The target is a BolA/IbaG family protein of iron-sulfur metabolism from Pseudomonadota. Its site combines a beta strand, a helix rich in arginine and histidine, and the neighbouring loops.

Target sequence: MIADEMQERLRELQPSRLEIIDESEGHRGHGGWREGGETHFRIVIASPQFAGLGRVAQHRLVHRTLGDIVPRIHALALELAES

Starting antibody Fv: VH: QVQLQESGPGLVKPSETLSLTCTVSGGSSSIRSSNWGWIRQPPGKGLEWIGSIDDSGKTYYNPSLKSRVTISVDTSKNQFSLKMNSMTAADTAVYYCARLFAAKLADLDEILDVWFDYWGQGTLVTVSS VL: QSALTQPPSVSGAPGQRVAISCTGSSADIGADNIVHWYQQLPRTAPKLLIYGDDQRFSGVPDRFSGSQSGTSASLVITGLQPEDEADYFCQSYDSDRGSVVFGTGTKVTVL

A model of the two together, with the target as the first chain:
Amino acid sequence: MIADEMQERLRELQPSRLEIIDESEGHRGHGGWREGGETHFRIVIASPQFAGLGRVAQHRLVHRTLGDIVPRIHALALELAES
Amino acid sequence: QVQLQESGPGLVKPSETLSLTCTVSGGSSSIRSSNWGWIRQPPGKGLEWIGSIDDSGKTYYNPSLKSRVTISVDTSKNQFSLKMNSMTAADTAVYYCARLFAAKLADLDEILDVWFDYWGQGTLVTVSS
Amino acid sequence: QSALTQPPSVSGAPGQRVAISCTGSSADIGADNIVHWYQQLPRTAPKLLIYGDDQRFSGVPDRFSGSQSGTSASLVITGLQPEDEADYFCQSYDSDRGSVVFGTGTKVTVL
């Protein structure tokens, strides 16, 4: 499961809150997508490592931490907090 | 691998409307599972973003072209399209369709970043009388 | 509207290192930009090379690397090969304007 891989990698950010939601079901009614899911993710993450970073830098840190998972999905929505 | 192919006329008369279609095939190729964009390149020049459509159907346009551009999706044909009104010689270019990745702030519904991971081969559109 | 600034050309001999700069506007609040890079071989479509400042896309050799500092980004090619002769474009997203912005492009010539 991609969500399990995401969770394993995001542990590096020592999150105080981490929720990984596969939102692929929400897009199935838009036609075409039927098999496998795992294309659209929402991540809610609170991490002390975001402290002192602006929104773009927080986004960059999450994407860099996910690494090669990012090209395996089609969309990522982030909700970012320091705590 | 996802594949994109542009189709449409290679020649458009001044003041007429350009209509291009991008057909998506291969891979996890459902049109609704991704975000899509159009980019153009005048001969011998750089790249100019025209516009994009996201997986919810929301459209985004280059402000300099916004008044002339419409992007739409046909899910039954697994295609997305570009219409550009009032063409002039300055619009002569190679037109590319592309898949894009959008990173969003979920609670604000705000795009923070965009990049184009797969591109069509491009189609030359010449505007001439 | 505004383009990211790149040198028009750079050159190197096979095996050498070349670097391409990409500089964003200092007037934009989004000047802390995430930068992506594309390679355009002659008479072909652009291909994604580097995304997220420094992440190589699938199949891209490790002699290509990206970095970003402040309002400037860099693409470095080490061990330059003849097949690397191409145009290279940086690209960012201006979230305040809702616009995708490409760089002016750099032609790499292999001597």
């Amino acid at each position: 499961m991609i969500a399990d891989e995401m969770q394993e990698r995001l542990r590096e950010l020592q999150p105080s809150r981490l929720e990984i939601i596969d939102e692929s079901e929400g897009h199935r009614g838009h036609g075409g997508w039927r098999e496998g899911g795992e294309t659209h993710f929402r991540i809610v993450i609170a991490s002390p490592q975001f402290a002192g970073l602006g929104r773009v830098a927080q986004h960059r840190l999450v994407h860099r931490t996910l690494g090669d998972i990012v090209p395996r999905i089609h969309a990522l929505a982030l909700e970012l907090a320091e705590s | 691998q996802v594949q994109l192919q542009e189709s449409g006329p290679g020649l458009v008369k001044p003041s007429e409307t350009l209509s291009l279609t991008c057909t998506v095939s291969g891979g996890s190729s459902s049109i609704r599972s991704s975000n899509w964009g159009w980019i153009r390149q005048p001969p011998g020049k750089g790249l100019e973003w025209i516009g994009s459509i996201d997986d919810s159907g929301k459209t985004y346009y280059n402000p300099s072209l916004k008044s002339r551009v419409t992007i739409s999706v046909d899910t039954s044909k697994n295609q997305f399209s570009l219409k550009m009104n009032s063409m002039t010689a300055a619009d002569t270019a190679v037109y590319y369709c592309a898949r894009l990745f959008a990173a969003k702030l979920a609670d604000l519904d705000e795009i923070l970043d965009v990049w184009f991971d797969y591109w069509g081969q491009g189609t030359l559109v010449t505007v001439s009388s | 509207q505004s383009a990211l600034t790149q040198p028009p050309s750079v050159s190197g001999a096979p095996g050498q290192r070349v670097a391409i700069s990409c500089t964003g506007s200092s007037a934009d609040i989004g000047a802390d930009n995430i930068v992506h890079w594309y390679q355009q071989l002659p008479r072909t479509a652009p291909k994604l090379l580097i995304y997220g400042d420094d992440q190589r896309f699938s199949g891209v050799p490790d002699r290509f690397s990206g970095s970003q500092s402040g309002t400037s980004a860099s693409l470095v090619i080490t061990g330059l090969q003849p097949e690397d002769e191409a145009d290279y474009f940086c690209q960012s997203y201006d979230s305040d304007r809702g616009s995708v912005v490409f760089g002016t492009g750099t032609k790499v010539t292999v001597l």

All structures and binding effects here are predictions; none are measured. Binder residues are marked heavy or light, and numbering runs sequentially along each chain. Each mutant is made from, and compared with, the reference, meaning the best design so far.

## Heavy D117Y and light I34F

Heavy D117 in CDR-H3 has no lasting target contact, while light I34 in CDR-L1 rests against target V56, H59 and R60. Where does this mutant land relative to the reference? Below it, in predicted binding. Its pose is too uncertain to explain the loss, and the starting design stays.

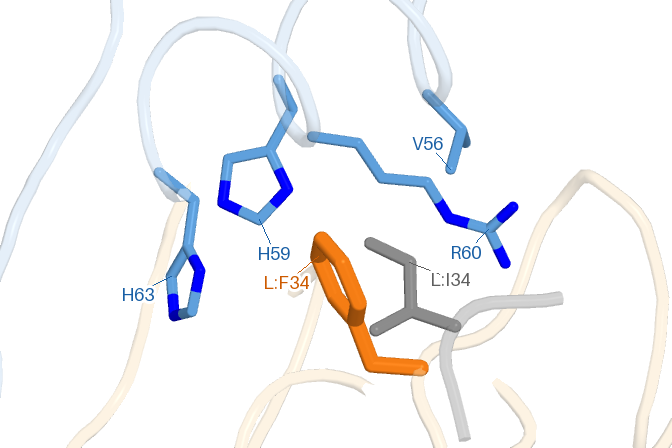
Light I34F is shown with the old side chain in gray, the new in orange, and target V56, H59, R60 and H63 in blue. The close-ups each come from a single predicted structure, whose polar contacts are dashed; some don't hold up in repeat predictions, and the text doesn't count them.

## Heavy S33D

In CDR-H1, the backbone of heavy S33 hydrogen-bonds to target H74. Is aspartate an upgrade? No, more of a predicted sidegrade, and it is dropped. The backbone now also reaches target H40, but such bonds may depend little on the side chain.

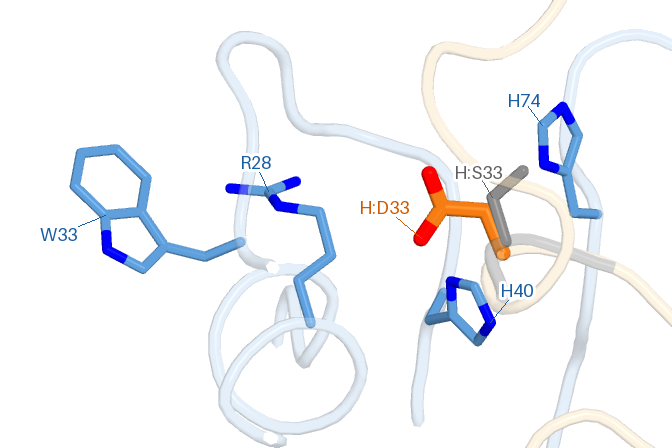
Heavy S33D appears with target R28, W33, H40 and H74.

## Heavy S30R and K104S

Heavy S30 in CDR-H1 touches target G31 and G32. Heavy K104 in CDR-H3 pairs its backbone with target L76 and L78 and leans on A77. Is predicted binding better after these replacements, or not? Better, yes, and both are kept.

Serine preserves the strand pairing, so lysine seems dispensable there. Heavy R30 finds no stable partner, while heavy R99 gains a hydrogen bond to target H74. Neither replacement can be credited alone.

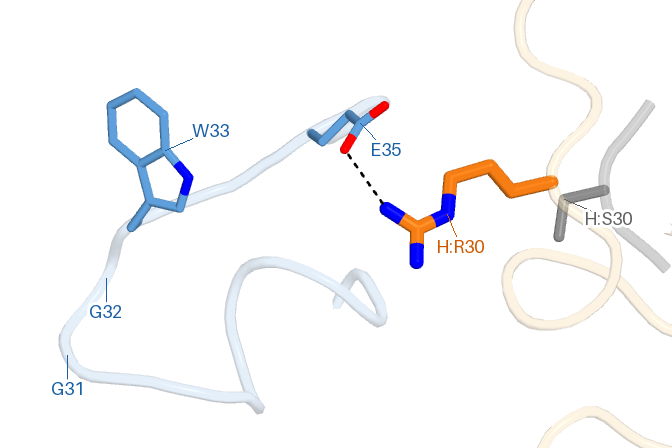
Heavy S30R appears with target G31, G32, W33 and E35.

## Heavy S34A and A103L

Heavy S34 in CDR-H1 hydrogen-bonds to target H74, and heavy A103 in CDR-H3 grazes target H59, H63 and L76. Is it true that these replacements would leave binding unaffected? No, it is predicted to drop, so the reference stands.

Leucine reaches target H59, L76 and L78, while alanine touches H74 without bonding to it. The missing hydroxyl, the leucine's fit or both may be responsible.

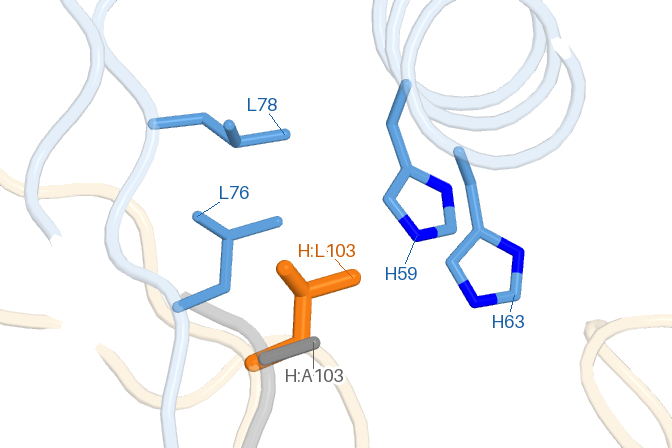
Heavy A103L appears with target H59, H63, L76 and L78.

## Heavy A102R

Heavy A102 in CDR-H3 pairs backbone to backbone with target L76. Where does the arginine mutant land? Above the reference in predicted binding, and it takes over. The pairing now extends to target H74, suggesting that arginine helps seat the loop along the strand.

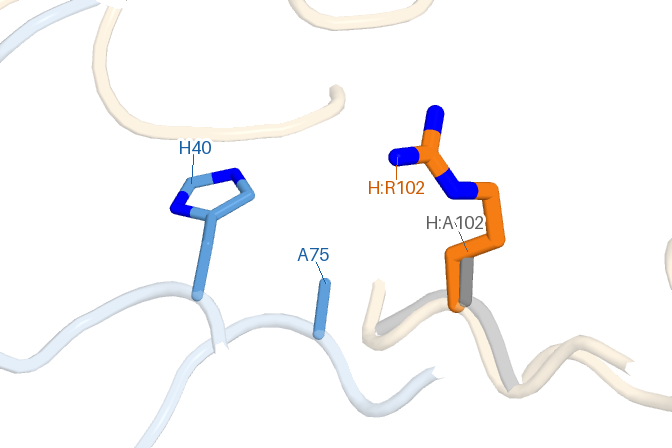
Heavy A102R appears with target H40 and A75.

## Heavy L112Q and light F57R

Heavy L112 in CDR-H3 lies against target H59, and light F57 in CDR-L2 against target P71. Is this polar pair an upgrade? No, a predicted downgrade, and neither is kept. Glutamine still touches the histidine, but arginine leaves the proline. Losing an aromatic face against that nonpolar ring plausibly contributes.

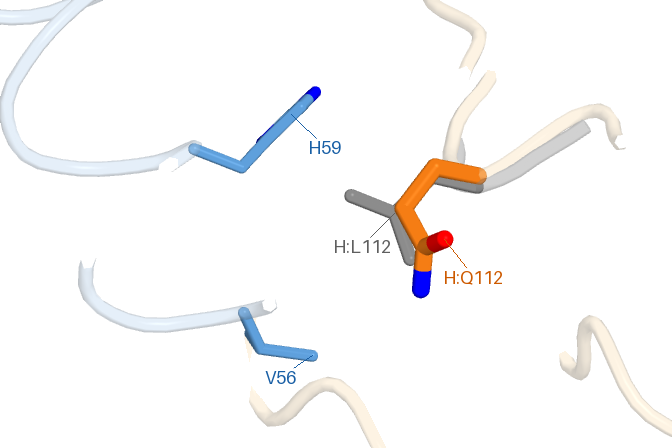
Heavy L112Q appears with target V56 and H59.

## Heavy R102L and light I34P

Heavy R102 pairs with the backbone of target H74 and L76, while light I34 touches target V56 and R60. Is binding better afterwards, or not? It is predicted to be far worse, and the reference holds.

Leucine retains the pairing. Proline keeps only target R60, to which neighbouring light N33 loses its backbone bond. Proline may distort CDR-L1, although removing the arginine could also matter.

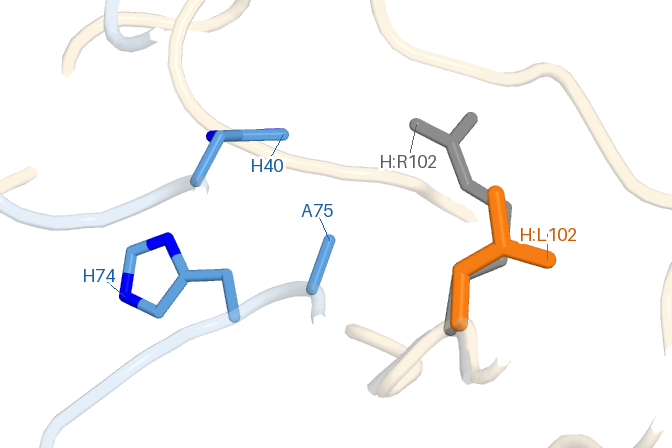
Heavy R102L appears with target H40, H74 and A75.

## Heavy D55H, D107I and D117Y

Heavy D55 in CDR-H2 hydrogen-bonds to target H27 and H40. Heavy D107 forms a salt bridge with target R55 and touches E79, while heavy D117 lacks a regular partner. Would replacing these aspartates leave binding unaffected? No, it is predicted to rise, and all three replacements carry forward.

Histidine keeps the bond to target H40, isoleucine sits against E79, and tyrosine bonds to the I73 backbone. Removing a negative charge beside target E79 may help, as may tyrosine's reach, but their shares cannot be separated.

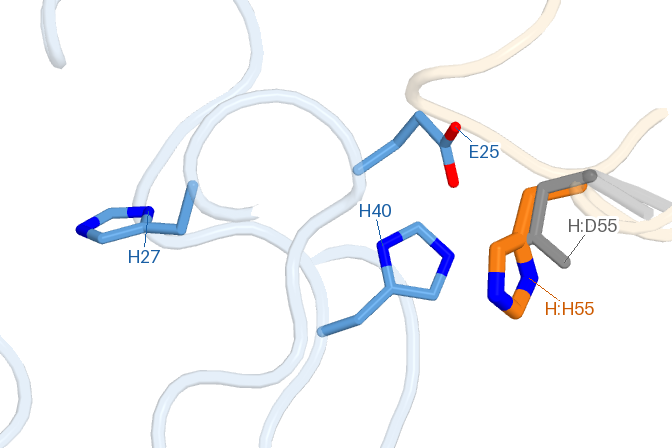
Heavy D55H appears with target E25, H27 and H40.

## Heavy A103F

Heavy A103 now touches target H59. Where does phenylalanine land relative to the reference? On par in the prediction, so alanine stays. The ring spreads over target H59, V62, L76 and L78, but heavy L112 leaves H59 and light D53 loses its salt bridge to target R64. Gains and losses may cancel.

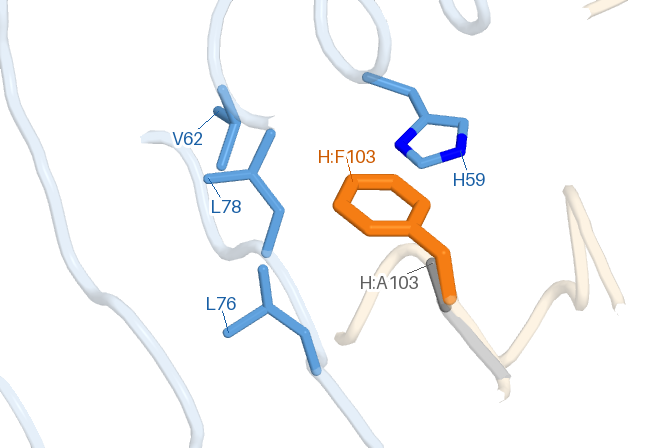
Heavy A103F appears with target H59, V62, L76 and L78.

## Light I34T

Light I34 rests on target H59 and R60. Is threonine an upgrade? No, a predicted downgrade, and it is discarded. The smaller, more polar residue only brushes target V56 and R60, and heavy S33, S34 and N35 lose their bonds to target H74. Weaker support at the helix may shift the whole binder.

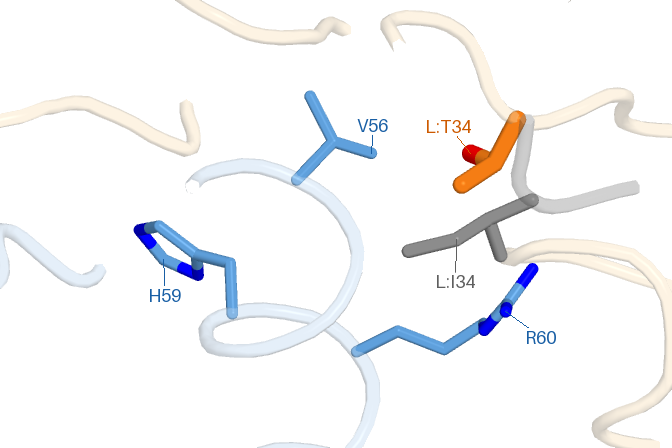
Light I34T appears with target V56, H59 and R60.

## Heavy Y117W

Heavy Y117 hydrogen-bonds to the backbone of target I73. Is predicted binding better with tryptophan, or not? Not better; about unchanged, so tyrosine remains. Tryptophan lies against target H74 instead, perhaps making up for the lost bond through ring contact.

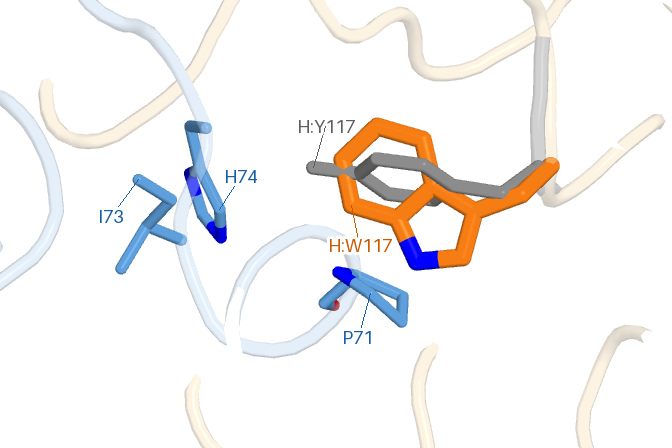
Heavy Y117W appears with target P71, I73 and H74.

## Heavy A103L and Y117Q, light I34F

Heavy A103 touches target H59, heavy Y117 bonds to target I73, and light I34 contacts target H59 and R60. Is it true that this combination would leave binding unaffected? No, predicted binding falls sharply, and the reference stays.

Glutamine keeps the bond, leucine meets target H59, L76 and L78, and phenylalanine meets V56 and R60. However, target R55 loses both its contact with heavy L105 and its salt bridge with heavy E110. The combined bulk may displace CDR-H3.

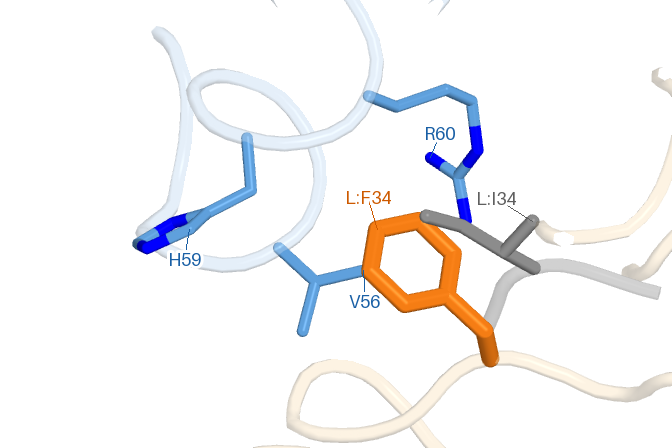
Light I34F appears with target V56, H59 and R60.

## Heavy L105D

Heavy L105 in CDR-H3 leans against target R55. Where does the aspartate mutant land? Above the reference in predicted binding, so it is adopted. Aspartate forms a salt bridge with target R55 and a hydrogen bond with H59. A carboxylate probably suits this basic, polar patch better than a hydrocarbon does.

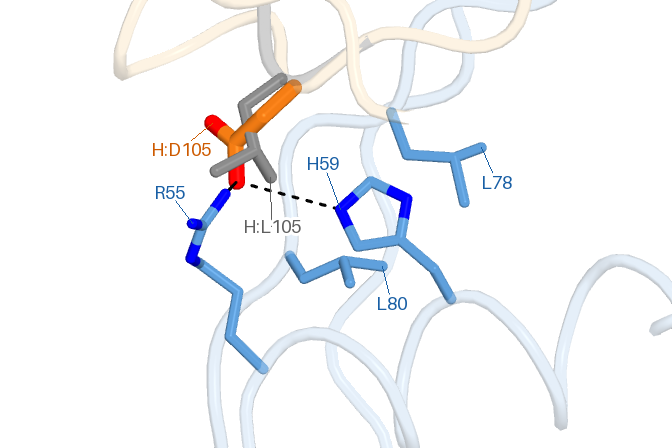
Heavy L105D appears with target R55, H59, L78 and L80.

## Heavy R32S and Y117D, light G30V

In the first CDR of each chain, heavy R32 skims target E25 and light G30 skims target R60. Heavy Y117 touches target P71 and bonds to I73. Is this trio an upgrade? No, a predicted downgrade, and none is kept. Serine and valine remain peripheral, while aspartate loses tyrosine's contacts, a likely but unisolated cause.

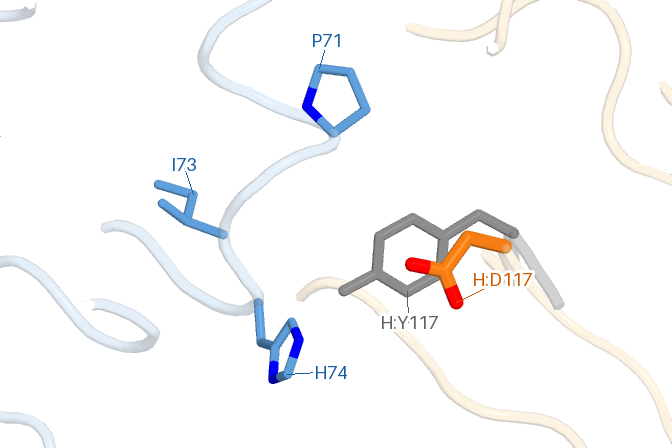
Heavy Y117D appears with target P71, I73 and H74.

## Heavy A103L

Heavy A103 now only grazes target H63 and L76. Is binding better with leucine alone, or not? It is predicted to be worse, so alanine stays. Leucine contacts target H59, L76 and L78, but heavy D105 loses its bond to H59, and heavy F101 and Y117 lose some packing. Filling this space apparently costs the neighbours more than it gains.

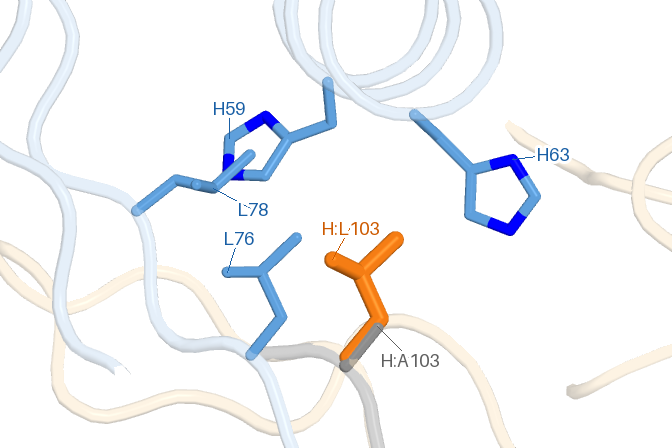
Heavy A103L appears with target H59, H63, L76 and L78.

## Light I34F

In this reference, light I34 makes only glancing contact with target V56 and R60. Would phenylalanine alone leave binding unaffected? Yes, essentially, in the prediction, and isoleucine is retained. The ring sits more fully against both residues, suggesting that there is room here but little to gain.

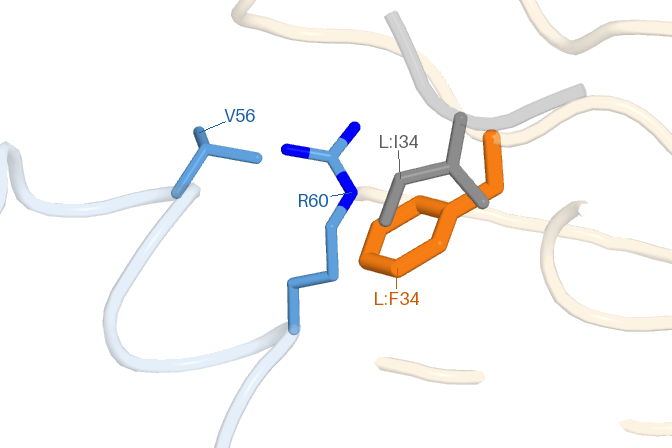
Light I34F appears with target V56 and R60.

## Heavy S33D and G57R

Heavy S33 bonds through its backbone to target H74, while heavy G57 in CDR-H2 has no consistent contact. Where does this mutant land? On par in predicted binding, leaving the reference in place. Aspartate keeps the bond and touches target G36, and arginine finds no partner, so the interface seems little altered.

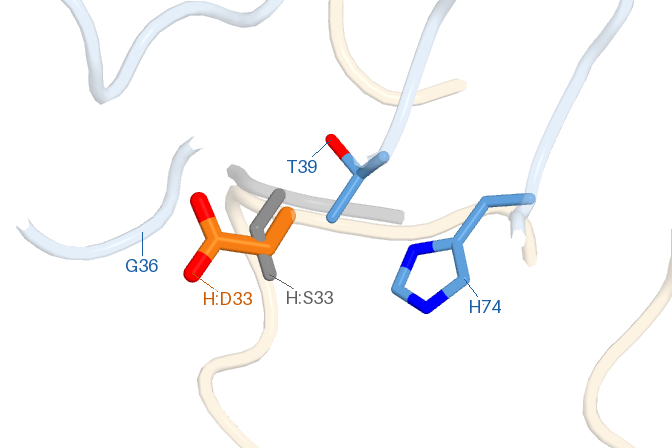
Heavy S33D appears with target G36, T39 and H74.

## Heavy D54S and L112I, light I34F

Heavy D54 in CDR-H2 has no stable contact, heavy L112 touches target H59, and light I34 brushes target V56 and R60. Is this set an upgrade? No, a predicted sidegrade, and it is not kept.

Serine remains unengaged, isoleucine holds target H59, and phenylalanine covers H59, R60 and H63. Heavy R32 gains a salt bridge to target E25 as heavy R99 loses its bond to target H74, possibly an even trade.

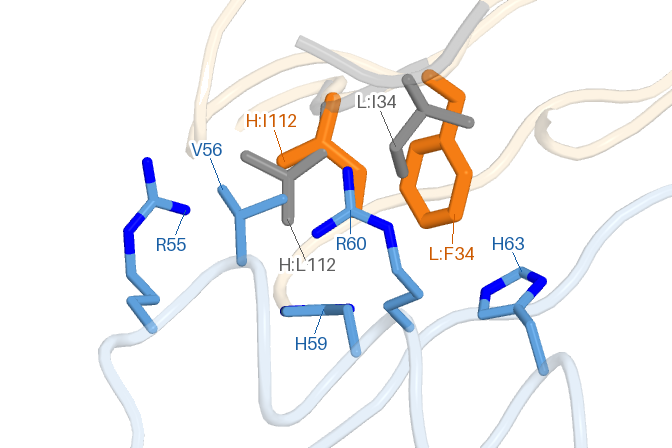
Light I34F and heavy L112I appear with target R55, V56, H59, R60 and H63.

## What the target wants

The best design carries heavy S30R, D55H, A102R, K104S, L105D, D107I and D117Y, with the light chain unchanged. It is predicted to bind far better than the start.

Its sequence: VH: QVQLQESGPGLVKPSETLSLTCTVSGGSSRIRSSNWGWIRQPPGKGLEWIGSIDHSGKTYYNPSLKSRVTISVDTSKNQFSLKMNSMTAADTAVYYCARLFRASDAILDEILDVWFYYWGQGTLVTVSS VL: QSALTQPPSVSGAPGQRVAISCTGSSADIGADNIVHWYQQLPRTAPKLLIYGDDQRFSGVPDRFSGSQSGTSASLVITGLQPEDEADYFCQSYDSDRGSVVFGTGTKVTVL

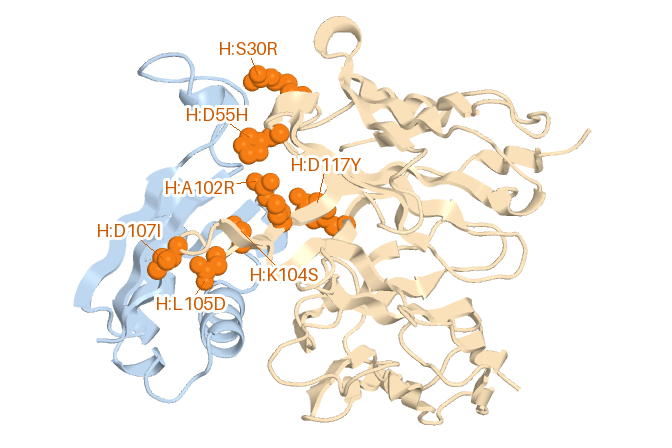
The final complex shows the target in pale blue, the binder in pale orange, and side chains that differ from the start as orange spheres.

The predictions favor a CDR-H3 whose backbone, at heavy 102, 104 and 106, pairs with target H74, L76 and L78. Arginine does better than alanine at heavy 102, and heavy F101 lies across the adjoining surface. On the basic helix they favor acidic partners: heavy D105 and E110 for target R55, and light D53 and D54 for target R60 and R64. Of these, only heavy D105 is tested directly.

Near target P71 to H74, the favored side chains are aromatic, with tyrosine or tryptophan at heavy 117 and phenylalanine at light 57. Heavy H55 faces target H40, and uncharged heavy I107 faces target E79. These preferences rest mostly on combined replacements and are less certain.

The predictions also favor keeping heavy 103 small, since leucine hurts and phenylalanine adds nothing, and keeping light 34 hydrophobic, avoiding threonine and probably proline. Extra bulk is best avoided where it disturbs the polar bonds to target R55, H59 and H74.